The target is a DUF4274 domain-containing protein from Bacillales.

Target sequence: MDKKDIKFLEELLYNTDKDDLVRVTRNIENPVILQVFAANYNWNSGFDVPKAILENENCDYGTGLLMFHYADGYRMLESPDNVSASALEEWKDFLIQTYQKLINLQFKSQNIS

Starting binder sequence: MFNVWIDLFYRLEVRGEDEAAEIVAELIREVRRKGESNMSPKEFLKRAREKLKEKGSEEGVRVADEIYRLL

Predicted starting complex, target first:
Amino acid sequence: MDKKDIKFLEELLYNTDKDDLVRVTRNIENPVILQVFAANYNWNSGFDVPKAILENENCDYGTGLLMFHYADGYRMLESPDNVSASALEEWKDFLIQTYQKLINLQFKSQNIS
Amino acid sequence: MFNVWIDLFYRLEVRGEDEAAEIVAELIREVRRKGESNMSPKEFLKRAREKLKEKGSEEGVRVADEIYRLL
């Protein structure tokens, strides 16, 4: 990533209103920026931005895998019924969506590990 | 355990501690409303422990402590 990309990420992470963040995320074209954004996003803030990253057509398989792990994806592997029954809808919906995209290989690329 | 609030909620939920799990959900909503989402995992667990103790959830306190020890 070059200097302009780093500055863009800093604006996203620290200086962008929540309502604008989802919209801006959907327009990111560089899969490396999406990966670094997902890796540095504060997930205490919820799942709207991670979902926007996942749904971005340029999101790499590796970024999907990273977000699956950050959302405790192993719990889906160990007990999918417990995840499906969870009352934590923002989490379970994101995790189920991510899992389905991963197992169905619904990513354009797999260049990030 | 990058997302300790999810870990805490889920562990309580699968143990049938729904009232304790709801306390955790309320705390994360409060943290977001106050603009405190940059809170560290250890600070979140400390606050969660305090609220769980105030509400008399002994299992909630124990699970929060279990996660804290893994950090």
């Amino acid at each position: 990533m070059d200097k302009k990309d780093i500055k863009f990420l800093e604006e996203l992470l620290y200086n962008t209103d929540k309502d604008d963040l989802v919209r801006v995320t959907r327009n990111i074209e560089n899969p490396v920026i999406l990966q670094v954004f997902a890796a540095n996003y504060n997930w205490n803030s919820g799942f709207d931005v991670p979902k926007a990253i996942l749904e971005n057509e340029n999101c790499d398989y590796g970024t999907g895998l990273l977000m699956f792990h950050y959302a405790d994806g192993y719990r889906m592997l160990e007990s999918p019924d417990n995840v499906s029954a969870s009352a934590l809808e923002e989490w379970k919906d994101f995790l189920i969506q991510t899992y389905q995209k991963l197992i169905n290989l619904q990513f354009k690329s797999q260049n990030i590990s | 355990m990058f997302n300790v609030w999810i870990d805490l909620f889920y562990r309580l939920e699968v143990r049938g501690e729904d009232e304790a799990a709801e306390i955790v959900a309320e705390l994360i909503r409060e943290v977001r409303r106050k603009g405190e989402s940059n809170m560290s995992p250890k600070e979140f667990l400390k606050r969660a422990r305090e609220k769980l103790k105030e509400k008399g959830s002994e299992e909630g306190v124990r699970v929060a402590d279990e996660i804290y020890r893994l950090l």

All structures and binding effects here are computed rather than measured, so they may be mistaken.

## Round 1: A25R

Problem: My budget only covers binder mutations that improve predicted binding. Does A25R qualify?

Solution: It doesn't; predicted binding falls sharply. A25, in the binder's second helix, makes no lasting contact with the target. With arginine there, the binder cannot be placed reliably, so contacts offer no explanation. The starting sequence remains the working design.

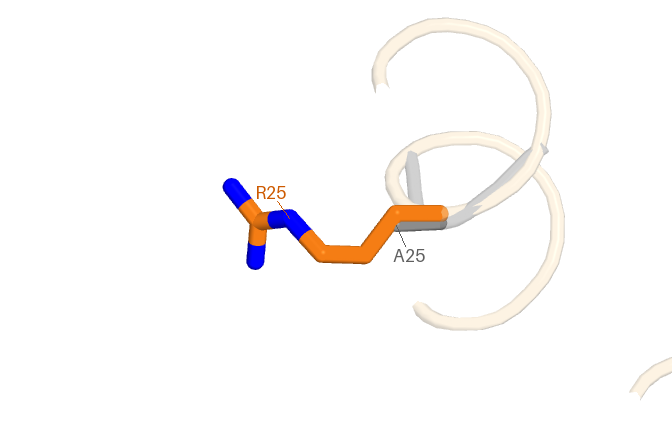
A25R overlaid on the earlier pose, with the old side chain gray and the new one orange; target residues, blue in close-ups, are too distant to appear here. Only one of the repeated predictions is pictured each time, with dashes for its possible hydrogen bonds; the discussion ignores those that don't recur across predictions.

## Round 2: I6Y

Problem: Does the I6Y variant gain or lose predicted affinity?

Solution: It loses predicted affinity. I6, in the binder's first helix, rests against target F47 and W91. Tyrosine keeps F47 but trades W91 for target L88, while binder W5 and I28 lose their packing against the target. The larger ring may unsettle its neighbours. The mutation is not kept.

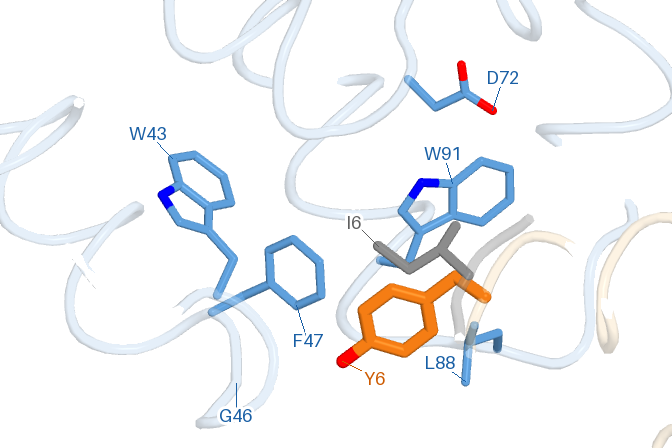
I6Y among target W43, F47, L88 and W91.

## Round 3: I6Y and D7E

Problem: With I6Y and D7E together, is the binder expected to hold the target more firmly?

Solution: Yes, the predicted hold is firmer. Binder Y6 again meets target F47 and L88, and now its hydroxyl can hydrogen-bond to the backbone of target W43. Next along the helix, E7 keeps the aspartate's salt bridge to target R75 and still lies near the like-charged target D72. Binder N3 switches its hydrogen bond from target Y70 to N44.

Since I6Y alone does worse, D7E makes the difference in this pairing, perhaps because its extra reach preserves the salt bridge while the tyrosine settles. Both mutations enter the working design.

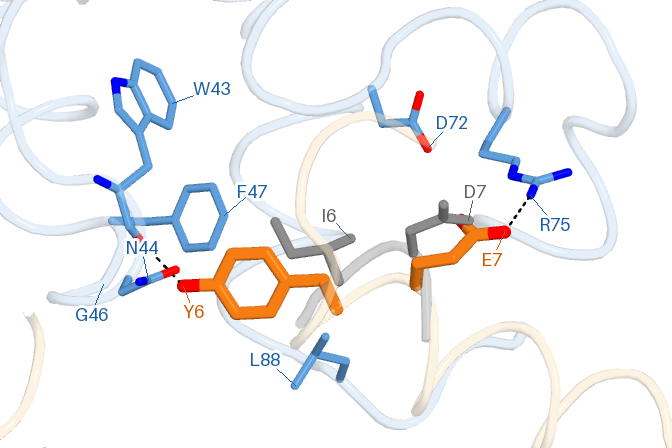
I6Y and D7E with target W43, F47, D72, R75 and L88.

## Round 4: F9N and Y10A

Problem: Before I order F9N with Y10A, does the pair hurt predicted binding?

Solution: Yes, predicted binding suffers badly. In the first helix, binder F9 covers target A87 and L88, and binder Y10 lies against target R75, N82 and W91. Asparagine retains only L88, and alanine only R75. Binder E7 also loses its salt bridge. Removing two rings probably costs buried surface, though their shares cannot be separated. Neither mutation is kept.

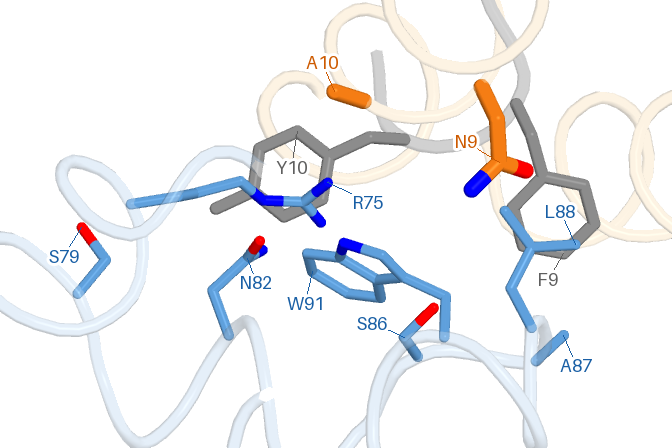
F9N and Y10A with target R75, N82, A87, L88 and W91.

## Round 5: F9H

Problem: I can only pay for predicted improvements. Does F9H qualify?

Solution: It doesn't; modelled binding drops steeply. Histidine keeps the phenylalanine's contact with target L88 but gives up target A87, and binder S37 loses a backbone hydrogen bond to target N44. The smaller, more polar ring may cover this target loop less well in the present setting. F9 stays.

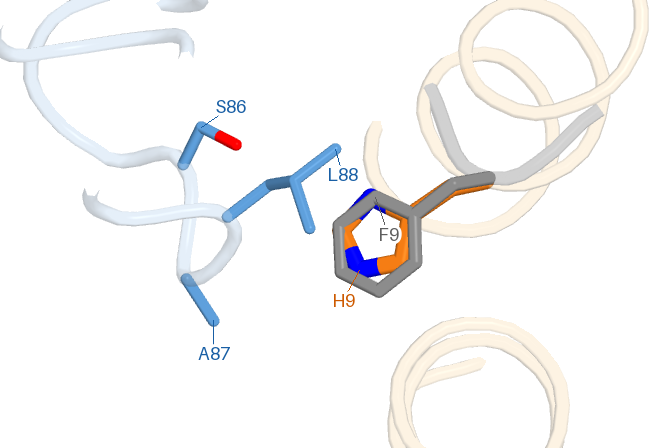
F9H beside target S86, A87 and L88.

## Round 6: W5H and N38S

Problem: Tell me whether W5H with N38S gains or loses computed affinity.

Solution: It loses a great deal of computed affinity. W5, in the binder's first helix, leans on target N44, which histidine only grazes. In the binder's loop, N38 hydrogen-bonds to target N42, whereas the shorter serine finds no stable partner. Either loss of reach could be responsible, and both mutations are dropped.

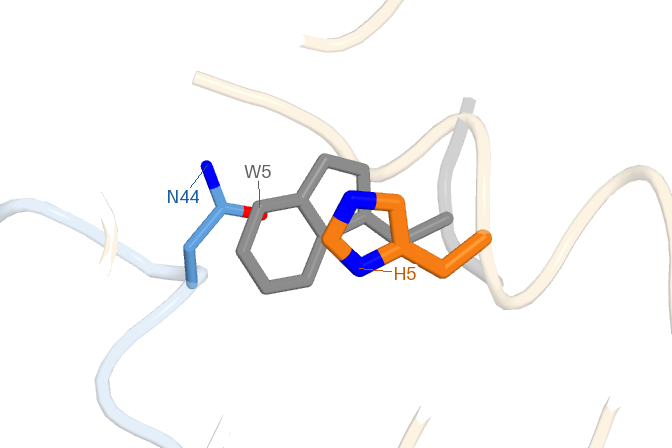
W5H next to target N44.

## Round 7: E13L

Problem: Would E13L give the binder a firmer predicted grip?

Solution: No, the predicted grip is far weaker. E13, in the first helix, hydrogen-bonds to target S86 and the backbone of target A87. A leucine side chain can form neither bond, which may be why no dependable binding arrangement emerges. The working design keeps E13.

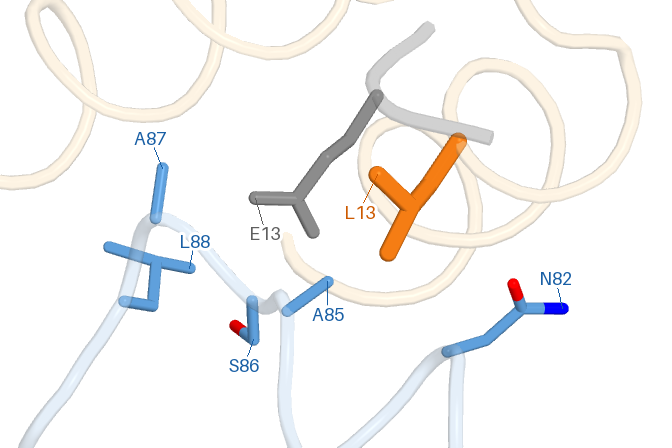
E13L with target N82, S86, A87 and L88.

## Round 8: A25R

Problem: Before A25R goes on the order sheet, does it hurt the current working design's predicted binding?

Solution: No, it is predicted to help. Where alanine has no steady partner, the long arginine reaches from the second helix to hydrogen-bond with the backbone of target A87. The backbone of binder F2 also gains a bond to target D72. The only differences from round 1 are I6Y and D7E, which may seat the binder so that arginine becomes useful. A25R is carried forward.

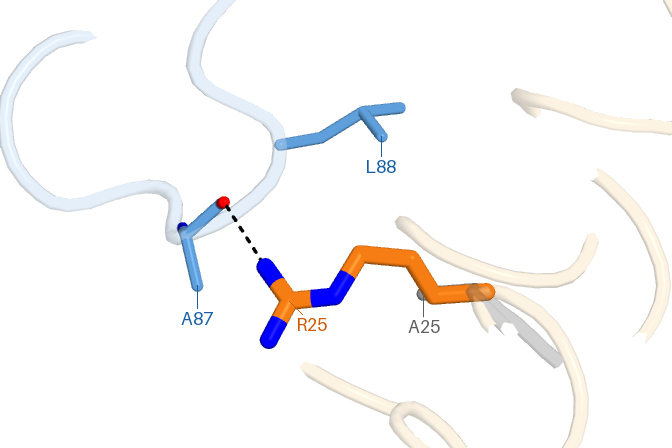
A25R with target A87 and L88.

## Round 9: Y6N

Problem: Only gains in modelled binding fit my budget. Does Y6N make the cut?

Solution: It doesn't; modelled binding goes far down. Asparagine still touches target L88 but loses the tyrosine's packing with target F47 and its bond to the target W43 backbone. Binder R32 also loses its salt bridge to target E90. A small polar group seems a poor match for this aromatic patch, and Y6 stays.

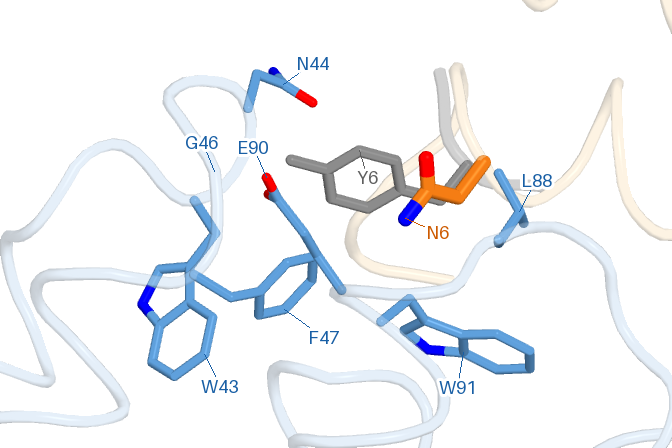
Y6N among target W43, F47, L88 and W91.

## Round 10: R11K

Problem: Does R11K raise or lower predicted affinity?

Solution: It lowers predicted affinity greatly. Binder R11, in the first helix, sits near the similarly charged target R75. Lysine keeps that positive charge, yet the variant has no trustworthy placement on the target. The contacts do not explain this result. R11 is retained.

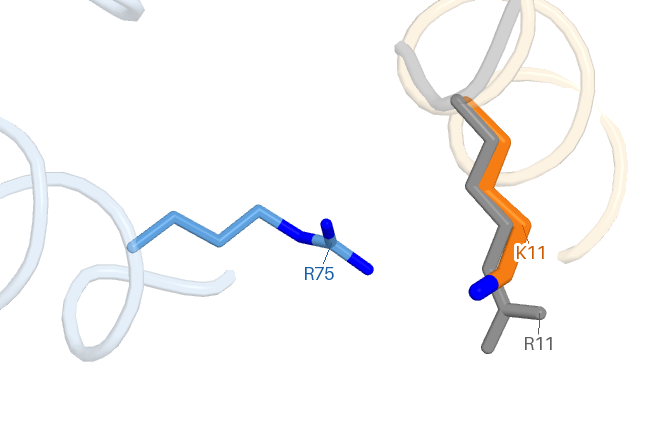
R11K near target R75.

## Round 11: Y6L and Y10F

Problem: Given Y6L and Y10F, would the modelled binder hold on more firmly?

Solution: No, it is predicted to hold much less firmly, and in a different pose. Binder position 6 leaves target W43, F47 and L88 for F68, H69 and Y74. Position 10 leaves target R75, N82 and W91 for a hydrophobic patch including L65, Y99 and I103. Both mutations remove a hydroxyl that may help specify the original placement, but neither is tested alone. Both tyrosines stay.

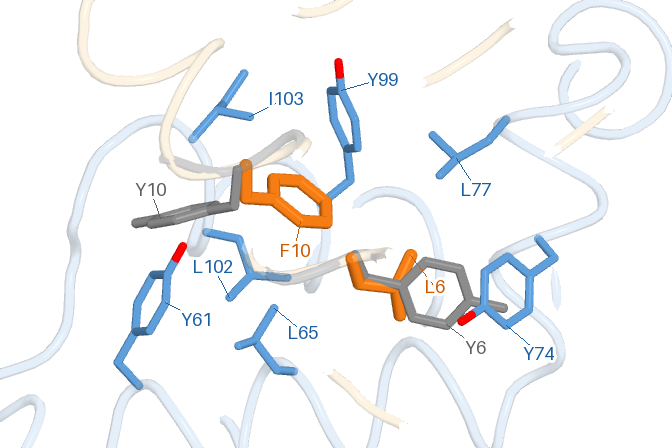
Y6L and Y10F, with the old binder overlaid on the new pose, near target L65, Y74, Y99, L102 and I103.

## Round 12: F2L

Problem: Before I order F2L, is it expected to harm binding?

Solution: Yes, predicted binding suffers severely. F2, in the binder's opening loop, contacts target W43 and Y70. Leucine keeps Y70 and the backbone bond to target D72 but exchanges W43 for target H69. Losing contact between aromatic rings may matter, though the change looks small for so large an effect. F2 stays.

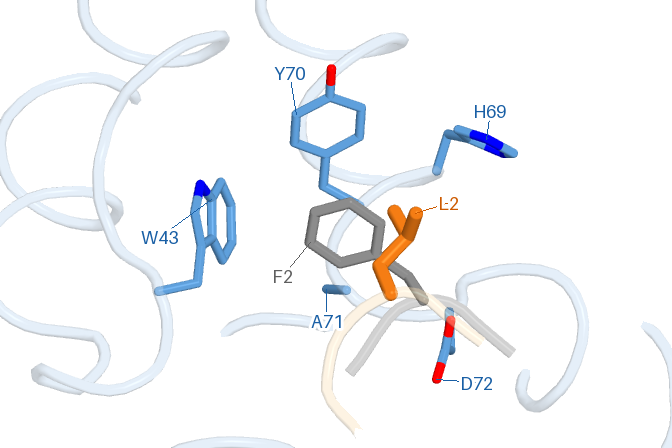
F2L with target W43, H69, Y70 and D72.

## Round 13: F9H

Problem: My budget requires better predicted binding. Does F9H qualify on the current working design?

Solution: It qualifies; predicted binding rises sharply. As in round 5, histidine keeps target L88 and loses A87. This time, binder Y6 gains packing with target W91, binder E7 hydrogen-bonds to target Y74, and the backbone bond to target D72 passes from binder F2 to N3. Binder R25 loses its bond to target A87.

Only A25R distinguishes this variant from that of round 5. With arginine beside the same target loop, the smaller ring may let the first helix settle more closely. F9H joins the working design.

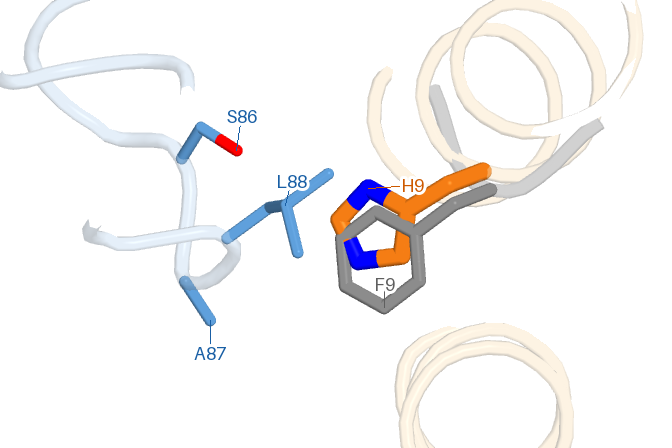
F9H beside target S86, A87 and L88.

## Round 14: R32Y

Problem: Does the R32Y variant gain or lose modelled affinity?

Solution: It loses modelled affinity by a wide margin. R32, in the binder's second helix, hydrogen-bonds to the target N44 backbone, lies against target S45 and forms a salt bridge with target E90. Tyrosine merely brushes target N44, S45 and G46. This site appears to need arginine's charge and flexible reach, so R32 stays.

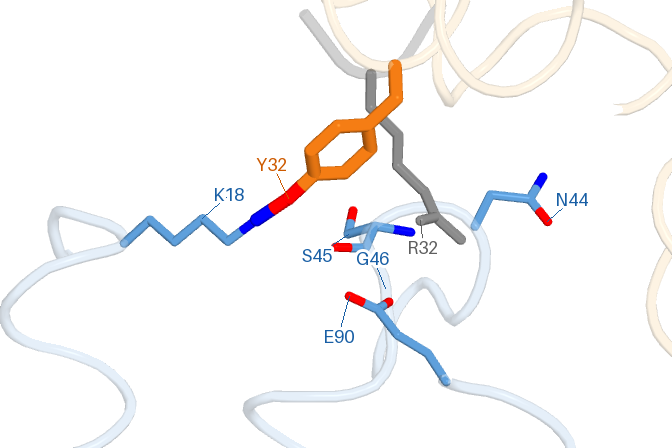
R32Y with target N44, S45, G46 and E90.

## Round 15: W5F

Problem: With W5F, would the predicted hold be firmer?

Solution: No, it is predicted to be less firm. Phenylalanine still rests on target N44, but binder N3 and E7 lose their hydrogen bonds to target D72 and Y74, respectively. Tryptophan's larger ring may help position the helix, a reading consistent with round 6. W5 is kept.

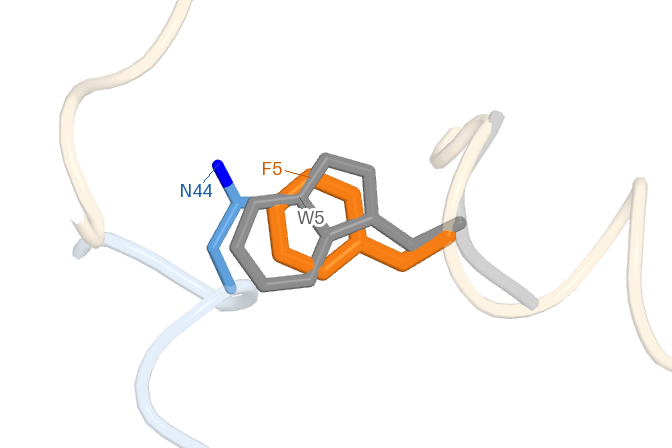
W5F next to target N44.

## Round 16: N3M

Problem: Before I add N3M to the order, does it hurt computed binding?

Solution: Yes, computed binding suffers greatly. N3, in the binder's opening loop, hydrogen-bonds to target N44 and, through its backbone, to target D72. Methionine instead nestles among target W43, F47, A71, D72 and W91, while binder Y6 loses its hold on W43. The new hydrophobic packing may compete with the tyrosine, as well as costing polar bonds. N3 stays.

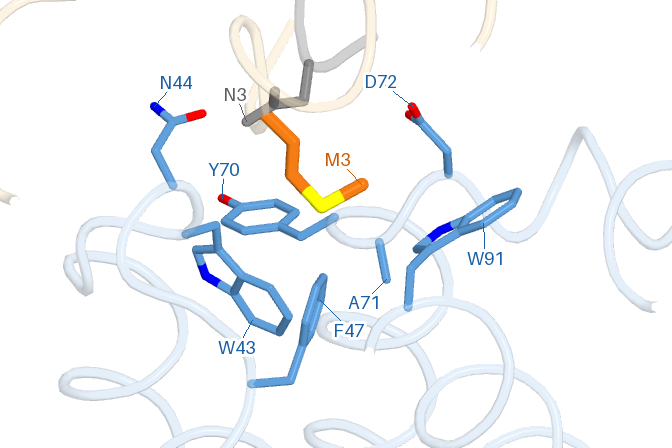
N3M among target W43, N44, F47, D72 and W91.

## Round 17: R25I and R32A

Problem: If I fund only predicted gains, does R25I with R32A qualify?

Solution: It doesn't; predicted binding plunges, and no reliable complex emerges. Both second-helix arginines are removed: R25, now lying against target A87 and L88, and R32, which engages target N44, S45 and E90. Shorter nonpolar side chains probably cannot replace their reach and charge, though the blame cannot be divided. Both arginines stay.

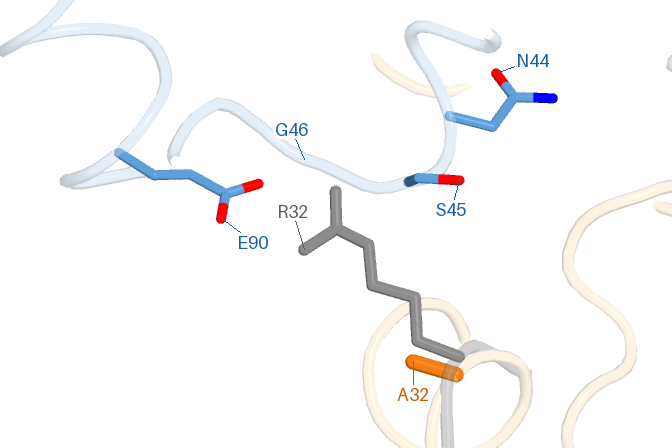
R32A overlaid on the earlier pose, with target N44, S45, G46 and E90.

## Round 18: R25W

Problem: Tell me whether R25W gains or loses predicted affinity.

Solution: It loses predicted affinity heavily. Tryptophan keeps target L88 but swaps target A87 for E90, and binder Y6 loses packing with target W43 and W91. The rigid, bulky ring may disturb the fit of the first helix. The mutation is not kept.

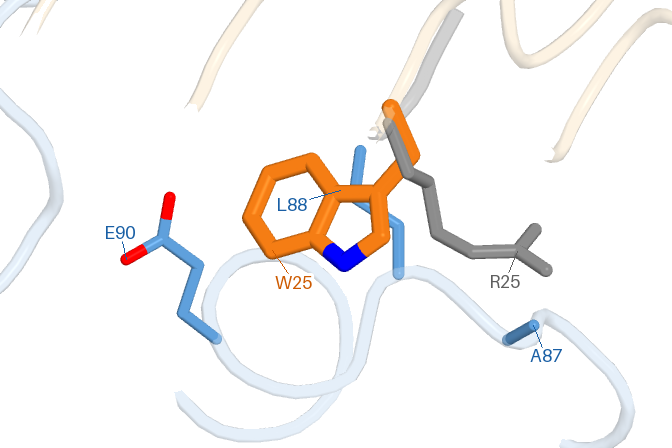
R25W with target A87, L88 and E90.

## What this target wants

The best design comes from round 13, carries I6Y, D7E, F9H and A25R, and is predicted to bind far better than the start.

Final binder sequence: MFNVWYELHYRLEVRGEDEAAEIVRELIREVRRKGESNMSPKEFLKRAREKLKEKGSEEGVRVADEIYRLL

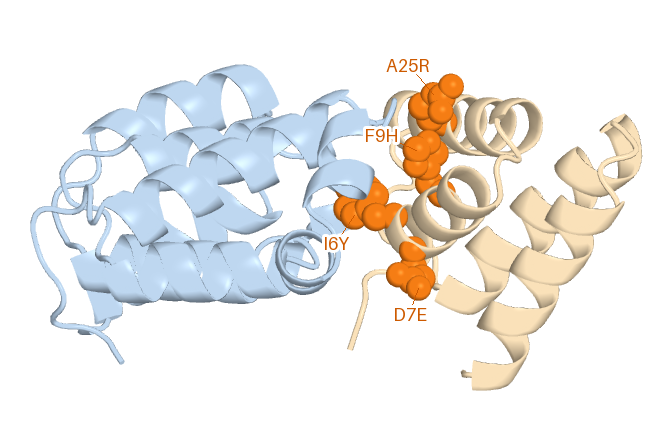
The final complex, with the target pale blue, the binder pale orange and the side chains that differ from the start as orange spheres.

The predictions favor a first helix that combines aromatic packing with polar bonds. Binder Y6 fits against target W43, F47, L88 and W91, and pays off when paired with binder E7, which reaches target Y74 and R75. Tryptophan at position 5 covers target N44, tyrosine at 10 meets target R75, N82 and W91, and glutamate at 13 bonds to target S86 and A87.

Around that helix, they favor polar anchors: binder N3 and the S37 backbone at target N44, and binder R32 at target N44 and E90. Beside target L88, context matters, since arginine at 25 helps once Y6 and E7 are present, and histidine at 9 helps once R25 is.

The predictions disfavor shrinking the binder's rings at 2, 5 and 6, or replacing its polar residues at 3, 13, 25 and 32 with hydrophobic or aromatic ones. Even conservative swaps such as R11K and W5F lower predicted binding.